Mutations in a nanobody designed against a bacterial glyoxalase-family protein

The target is a bacterial protein of the glyoxalase/bleomycin resistance/extradiol dioxygenase family, or possibly one domain of it.

Target sequence: MIASLNPFLNFAGDAKAAIALYEKALGAKVEAIMPWTAEMMGGGDVPPGMTDKVMYAKLAIGNGAIELSDVPPGIEVGVGNNHQVILHIETPDKLDKIFNALGDGGEVQMPPENMFWGARYAKLVDRFGISWAFHCQLEPPPQ

Starting nanobody: QVQLVESGGGLVQPGRSLRLSCAASGYDLHFIVSAWYRQAPGKQRELVASIVLWDYTTYADSVKGRFTISRDNGKNTVYLQMNSLKPEDTAVYYCNVNVGEYWGQGTQVTVSS

Co-folded model of the target and the binder:
């Protein structure tokens, strides 16, 4: 049985800045954070350049969560275009505000628009390379 | 509640191998930091090996090249492969996850001729 499903986001050393953006733009709350420290490693050496970077964090967002990590050297962080994290947002005004805040320094894929299926929809890649979609139900579909 | 169960200890001759397992029970817990510690009678508990996210590992100098830590997150299980065992490896071995948050009850390893 699957107990839960959360996106896991990989960063190349700037996860603290990403957490700050998600706190500001998404109202994310840090539920857990574990740094790359010798103590966390049981006394062993921290990977080069990783001291106090984020080994693991979990952020609560709405009634869901995301998990994330700064990957150590030797692991590639690629940016793909065949997936995204979707945010279901309660009002069009909130969608537009979140879109503008989260997209600062990023790339707009689809600006917020009212779609033929009765939703306001948008897509962006944030400045850390994470792909986001935004959905807000507008009205019941026409019959 | 989370419970950790070690297994695979025993009495073996020097130069032989053992494989320890540490399985979580109670509910599924993603192991972010997992470690094996050991404690011989009258001695302080010491780190043997750790494995963290991204499979980054560390080892005590006394076991490097002989012991290998690994995990299977699908089974919520951490392993310690112990090769070329020496009498000085005799101890109770404990698994630990998330930096002391959860501990097992220990499994005895005795290496004796």
């Amino acid at each position: 049985m699957i107990a839960s499903l959360n996106p896991f986001l990989n960063f190349a050393g700037d996860a603290k800045a990403a957490i700050a953006l998600y706190e500001k733009a998404l109202g994310a709350k840090v539920e857990a954070i574990m740094p790359w420290t010798a103590e966390m490693m049981g006394g062993g050496d921290v990977p080069p350049g990783m001291t106090d970077k984020v080994m693991y964090a979990k952020l609560a967002i709405g009634n869901g969560a995301i998990e994330l990590s700064d990957v150590p050297p030797g692991i590639e962080v690629g940016v793909g275009n065949n997936h995204q994290v979707i945010l279901h947002i309660e009002t069009p005004d909130k969608l537009d505000k979140i879109f503008n805040a989260l997209g600062d320094g990023g790339e707009v894929q689809m600006p917020p628009e009212n779609m033929f299926w009765g939703a306001r929809y948008a897509k962006l890649v944030d400045r850390f390379g994470i792909s986001w979609a935004f959905h807000c139900q507008l009205e019941p579909p026409p019959q | 509640q989370v419970q950790l169960v070690e297994s695979g200890g025993g009495l073996v001759q020097p130069g032989r191998s053992l494989r320890l397992s540490c399985a979580a029970s109670g509910y599924d817990l993603h192991f972010i930091v997992s470690a094996w510690y050991r404690q011989a009678p009258g001695k302080q508990r010491e780190l043997v090996a750790s494995i963290v996210l991204w499979d980054y590992t560390t080892y005590a100098d006394s076991v490097k090249g002989r012991f290998t830590i690994s995990r299977d997150n699908g089974k919520n299980t951490v392993y310690l492969q112990m090769n070329s065992l020496k009498p000085e490896d005799t101890a109770v071995y404990y698994c630990n996850v998330n930096v002391g948050e959860y501990w097992g009850q220990g499994t005895q390893v005795t290496v004796s001729s």

Residues are numbered sequentially along each chain, not by an antibody scheme. The site on the target includes strand residues such as N10, M34, M55, Y56 and S69, the helical residues E39 to M41, and loops carrying W36, G42 to P47, V71, P72 and I75. Every structure and outcome here reflects a model's prediction of the interface, with nothing measured at the bench. Each trial mutates the incumbent, the best nanobody so far, and is compared with it.

1. The CDR2 mutation T58→S leaves the ranking essentially unchanged. Binder T58 hydrogen-bonds to the backbone of target M41 and rests against target G44. Serine keeps the G44 contact but bonds to the backbone of target D45 instead. One backbone partner appears to be traded for another at little gain or cost, and the starting design remains the incumbent.

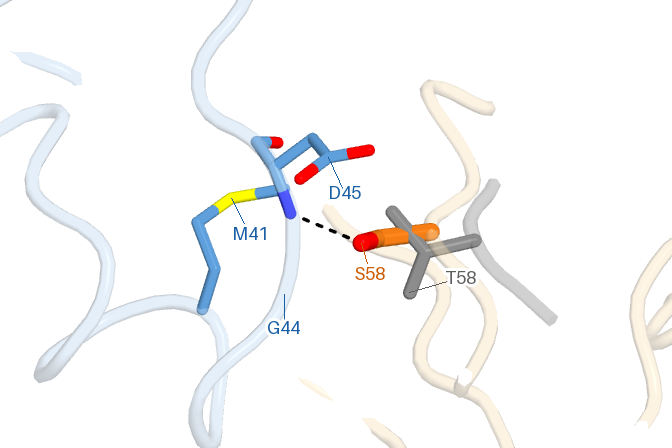
Binder T58→S beside target M41, G44 and D45, with the old side chain gray, the new one orange and target residues blue. Only one of the repeated predictions is pictured each time, with dashes for its possible hydrogen bonds; the text counts only contacts that most of the models share.

2. With I32→W in CDR1 and W54→D in CDR2, the nanobody ranks far lower. In the incumbent, I32 lies against target M34 and Y56, while W54 spreads over target N10, W36, S69, V71, P72 and I75 and hydrogen-bonds to S69. The model cannot place the variant with confidence, so its contacts are unknown. Crowding at position 32 and a small charged group replacing the broad ring at 54 are both plausible causes, and the trial cannot separate them. Neither mutation is kept.

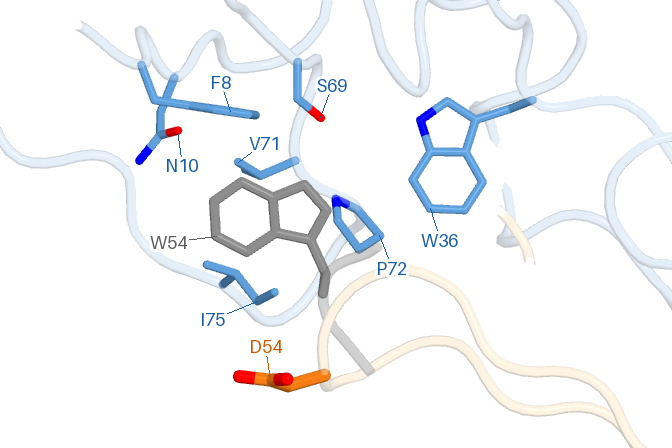
Binder W54→D, overlaid on the incumbent's pose, with target F8, N10, W36, S69, V71, P72 and I75.

3. V52→A in CDR2 makes the nanobody more likely to bind, by the model. Alanine touches the same target residues as valine: W36, M41 and M55. Around it, binder S50 gains packing against target M41 and binder Y56 reaches target V46, while binder W54 loses contact with target W36. The smaller side chain may let CDR2 settle more comfortably among these bulky residues. This variant becomes the incumbent.

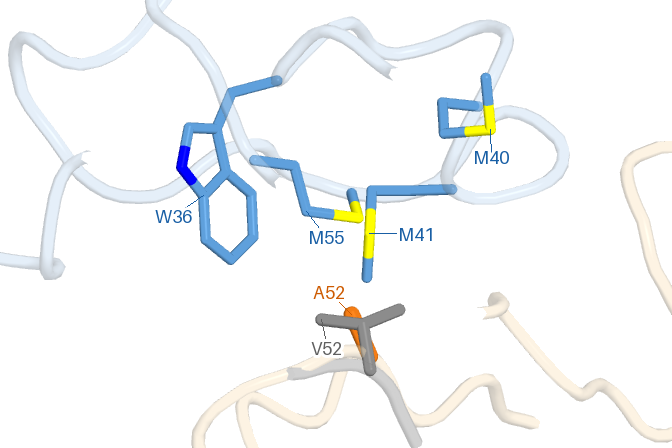
Binder V52→A among target W36, M40, M41 and M55.

4. V99→L in CDR3 ranks about level with the incumbent. Both side chains lie against E39 and M40 of the target helix, so leucine's extra length finds no new partner. Valine stays.

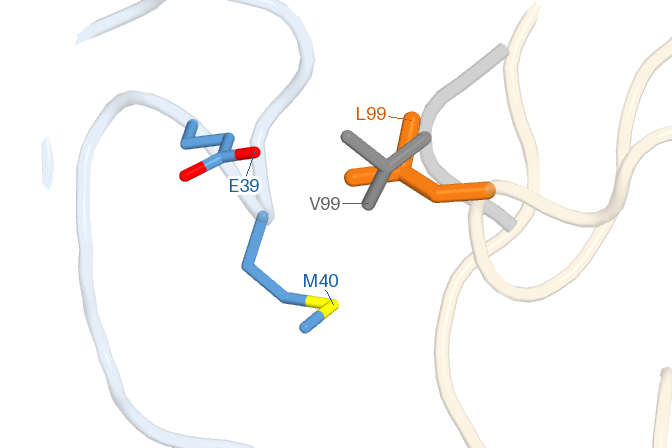
Binder V99→L next to target E39 and M40.

5. Pairing Y56→T in CDR2 with V99→L in CDR3 gives a design that ranks lower. Binder Y56 covers target W36, M41, V46 and P47, whereas threonine reaches only W36 and P47, and binder S50 also loses its packing on target M41. Binder L99 again touches target E39 and M40. Because V99→L alone was neutral on this same incumbent, the likely cause is threonine, which seems too short to span the hydrophobic patch. Both mutations are dropped.

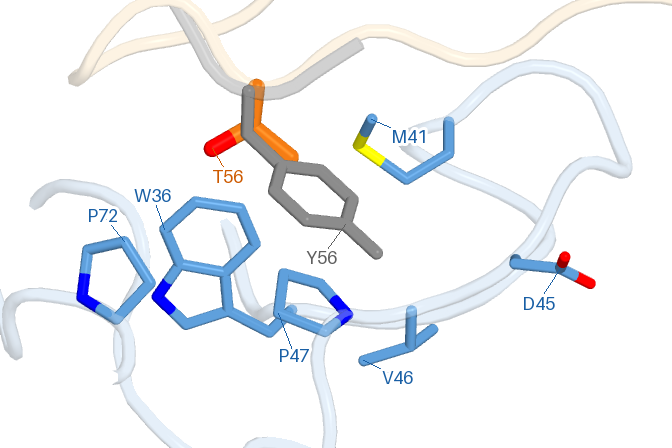
Binder Y56→T with target W36, M41, D45, V46, P47 and P72.

6. After W54→S in CDR2, the design is far less likely to bind, by the model. Tryptophan packs against target N10, S69, V71, P72 and I75 and hydrogen-bonds to S69; with serine, no reliable placement emerges. Serine can form hydrogen bonds but offers almost none of the ring's nonpolar surface. This single mutation suggests that W54 anchors the interface, and that its loss could have sufficed to produce the result in trial 2. Tryptophan is retained.

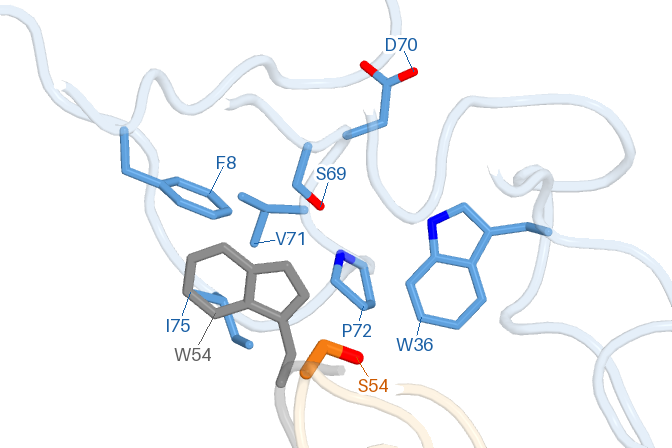
Binder W54→S, overlaid on the incumbent's pose, with target F8, W36, S69, D70, V71, P72 and I75.

7. The CDR1 mutation F31→R makes no clear difference to the ranking. Neither residue touches the target consistently, which probably explains why an aromatic ring can be exchanged for a positive charge here. The incumbent stands.

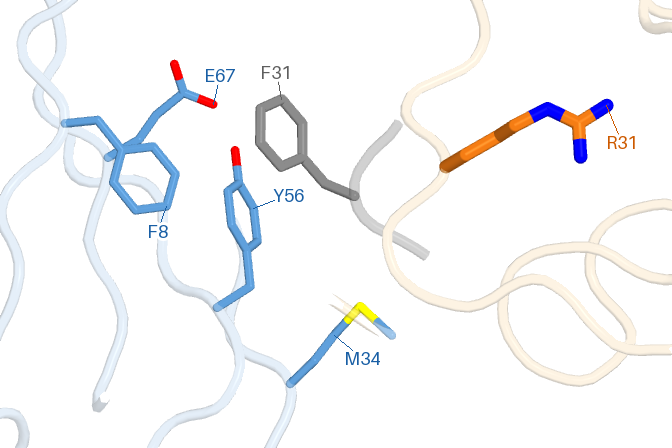
Binder F31→R near target F8, M34, Y56 and E67.

8. With V99→A in CDR3, the design ranks much as before. Alanine gives up the contact with target E39 but keeps the one with M40. Taken with trial 4, this suggests that side-chain size at position 99 matters little across this range. The mutation is not adopted.

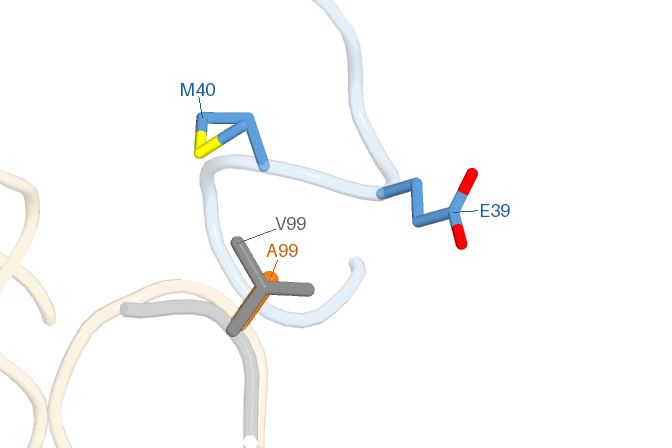
Binder V99→A next to target E39 and M40.

9. The CDR2 pair Y56→F and T58→S ranks higher. Phenylalanine preserves tyrosine's contacts with target W36, M41, V46 and P47 and adds D45. In this incumbent, binder T58 packs against target G44 and D45; serine does the same and also hydrogen-bonds to the D45 backbone. A ring without a hydroxyl may suit the largely nonpolar patch, and the hydrogen bond may help secure the target loop. T58→S was neutral in trial 1, but that preceded V52→A, and Y56→F is not tested alone, so the gain belongs to the pair. Both are carried forward.

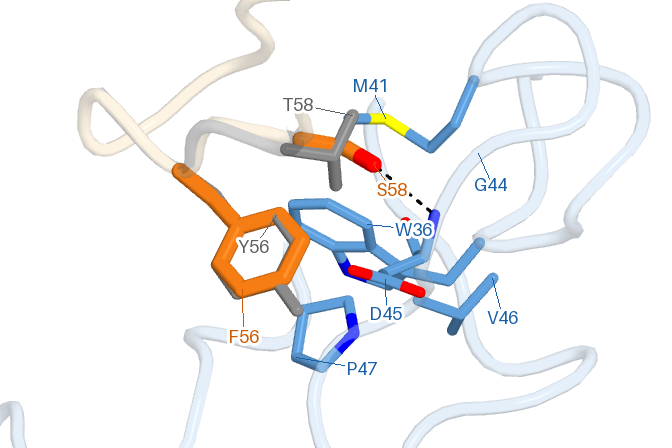
Binder Y56→F and T58→S with target W36, M41, G44, D45, V46 and P47.

10. V99→L in CDR3, made on the new incumbent, ranks about the same. Leucine contacts target M40 but no longer E39, and binder V33 picks up target M55. These small shifts bring no evident benefit, and valine is kept.

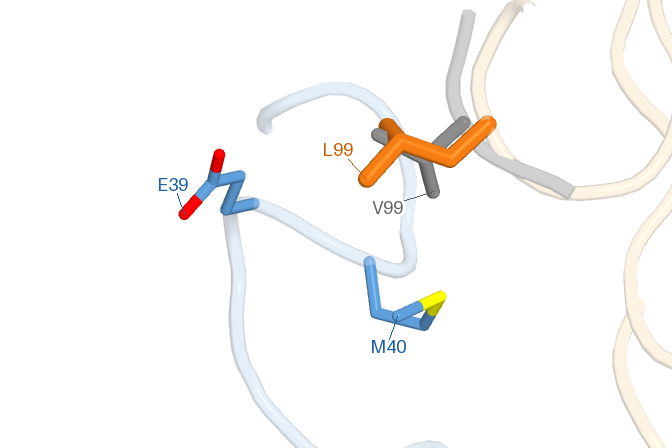
Binder V99→L beside target E39 and M40.

11. L53→E in CDR2 leaves the nanobody less likely to bind, by the model. Leucine sits against target M55 and Y56. Glutamate keeps M55 but exchanges target Y56 for W36, and binder V33 loses contact with target M40. A carboxylate is probably costly among these methionine and aromatic side chains, where it forms no compensating salt bridge. Leucine remains.

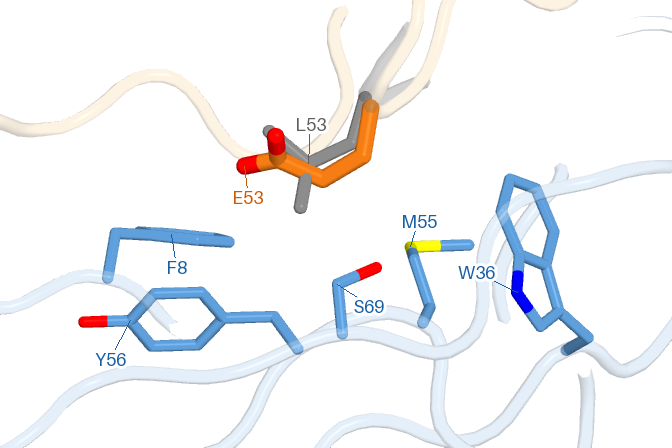
Binder L53→E with target F8, W36, M55, Y56 and S69.

12. The CDR1 mutation H30→G ranks higher. Neither histidine nor glycine makes a steady contact with the target, but nearby binder L29 now packs against target Y56, and binder V33 against target M55. Glycine permits backbone angles that other residues disfavor, so it may allow the loop to bring these hydrophobic neighbors closer. The variant becomes the incumbent.

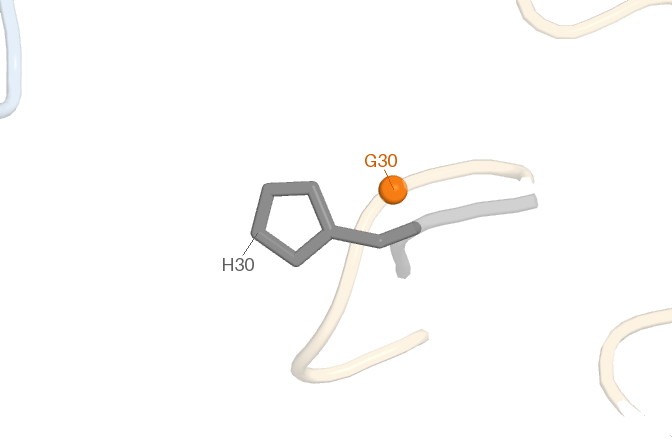
Binder H30→G, with no target residue close enough to be drawn.

13. Combining A52→Y in CDR2 with N98→F in CDR3 yields a design that ranks far lower. In the incumbent, A52 fits against target W36, M41 and M55, and N98 touches target M34. The model finds no dependable arrangement for the variant. Crowding by tyrosine would agree with the preference for alanine over valine in trial 3, but phenylalanine at 98 could also be responsible. Both are discarded.

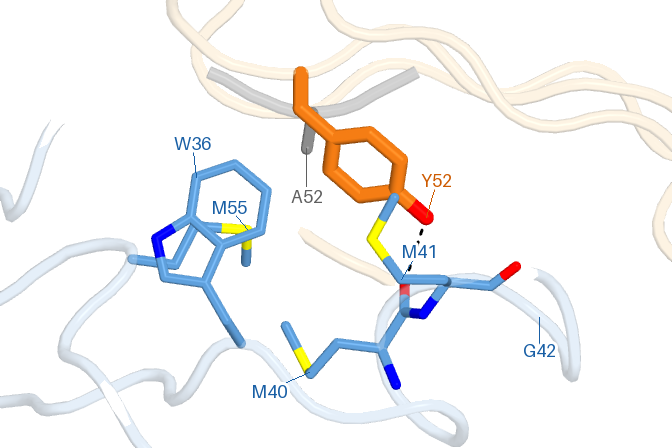
Binder A52→Y among target W36, M40, M41, G42 and M55.

14. By the model, F56→R in CDR2 makes binding far less likely. Phenylalanine lies across target W36, M41, D45, V46 and P47, while the arginine variant cannot be confidently positioned. Although the acidic D45 is close, a flexible, charged chain seems a poor substitute for a flat ring on this mostly hydrophobic surface. Phenylalanine stays.

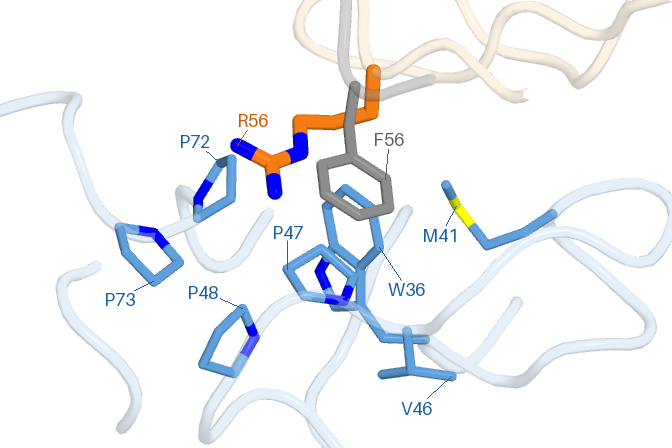
Binder F56→R with target W36, M41, V46, P47, P48, P72 and P73.

15. With V33→L in CDR1, the design ranks far lower. Valine touches target M40 and M55, leucine only M40. The losses spread: binder L29 leaves target Y56, binder I32 leaves target M55, and binder S50 loses its hydrogen bond to the backbone of target M41. Leucine is also hydrophobic, so the cause is probably shape, with the longer side chain pushing neighboring contacts apart. Valine is retained.

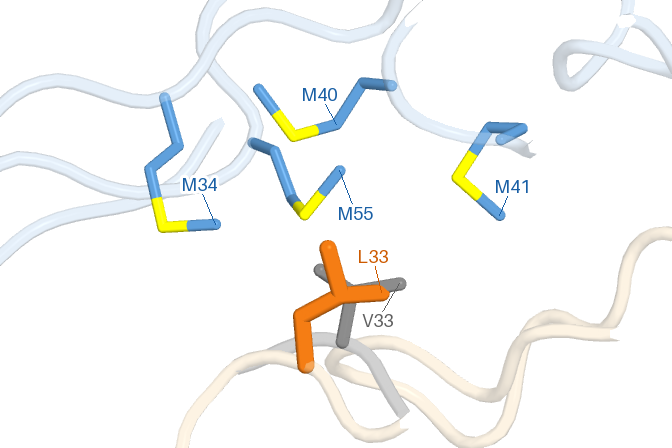
Binder V33→L with target M34, M40, M41 and M55.

The best design overall is the one from trial 12, carrying H30→G, V52→A, Y56→F and T58→S. It ranks far higher than the starting nanobody, and its interface is predicted with confidence.

Final nanobody: QVQLVESGGGLVQPGRSLRLSCAASGYDLGFIVSAWYRQAPGKQRELVASIALWDFTSYADSVKGRFTISRDNGKNTVYLQMNSLKPEDTAVYYCNVNVGEYWGQGTQVTVSS

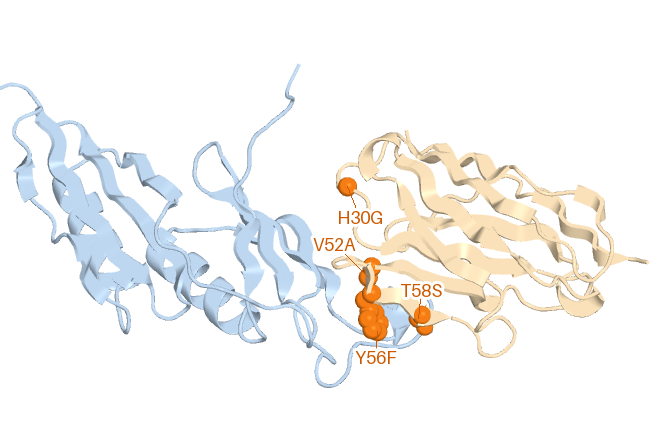
The whole final complex, with the target pale blue, the binder pale orange and side chains that differ from the start shown as orange spheres.

The predictions favor a largely hydrophobic interface carried by CDR2 and supported by CDR1. They favor tryptophan at binder position 54, against target N10, S69, V71, P72 and I75, and an aromatic ring at binder position 56, across target W36, M41, V46 and P47. The best-ranked arrangement pairs binder F56 with S58, while binder S50 and S58 hydrogen-bond to the target backbone at M41 and D45. Compact side chains are preferred next to the target's methionines, with alanine at binder position 52 and valine at 33. Leucine suits position 53, and glycine at 30 appears to help CDR1 pack. Positions 31 and 99 tolerate the replacements tried. The changes to avoid, by the model, are shrinking the rings at 54 or 56, placing glutamate at 53 or arginine at 56, and adding bulk at 33 or, probably, at 52.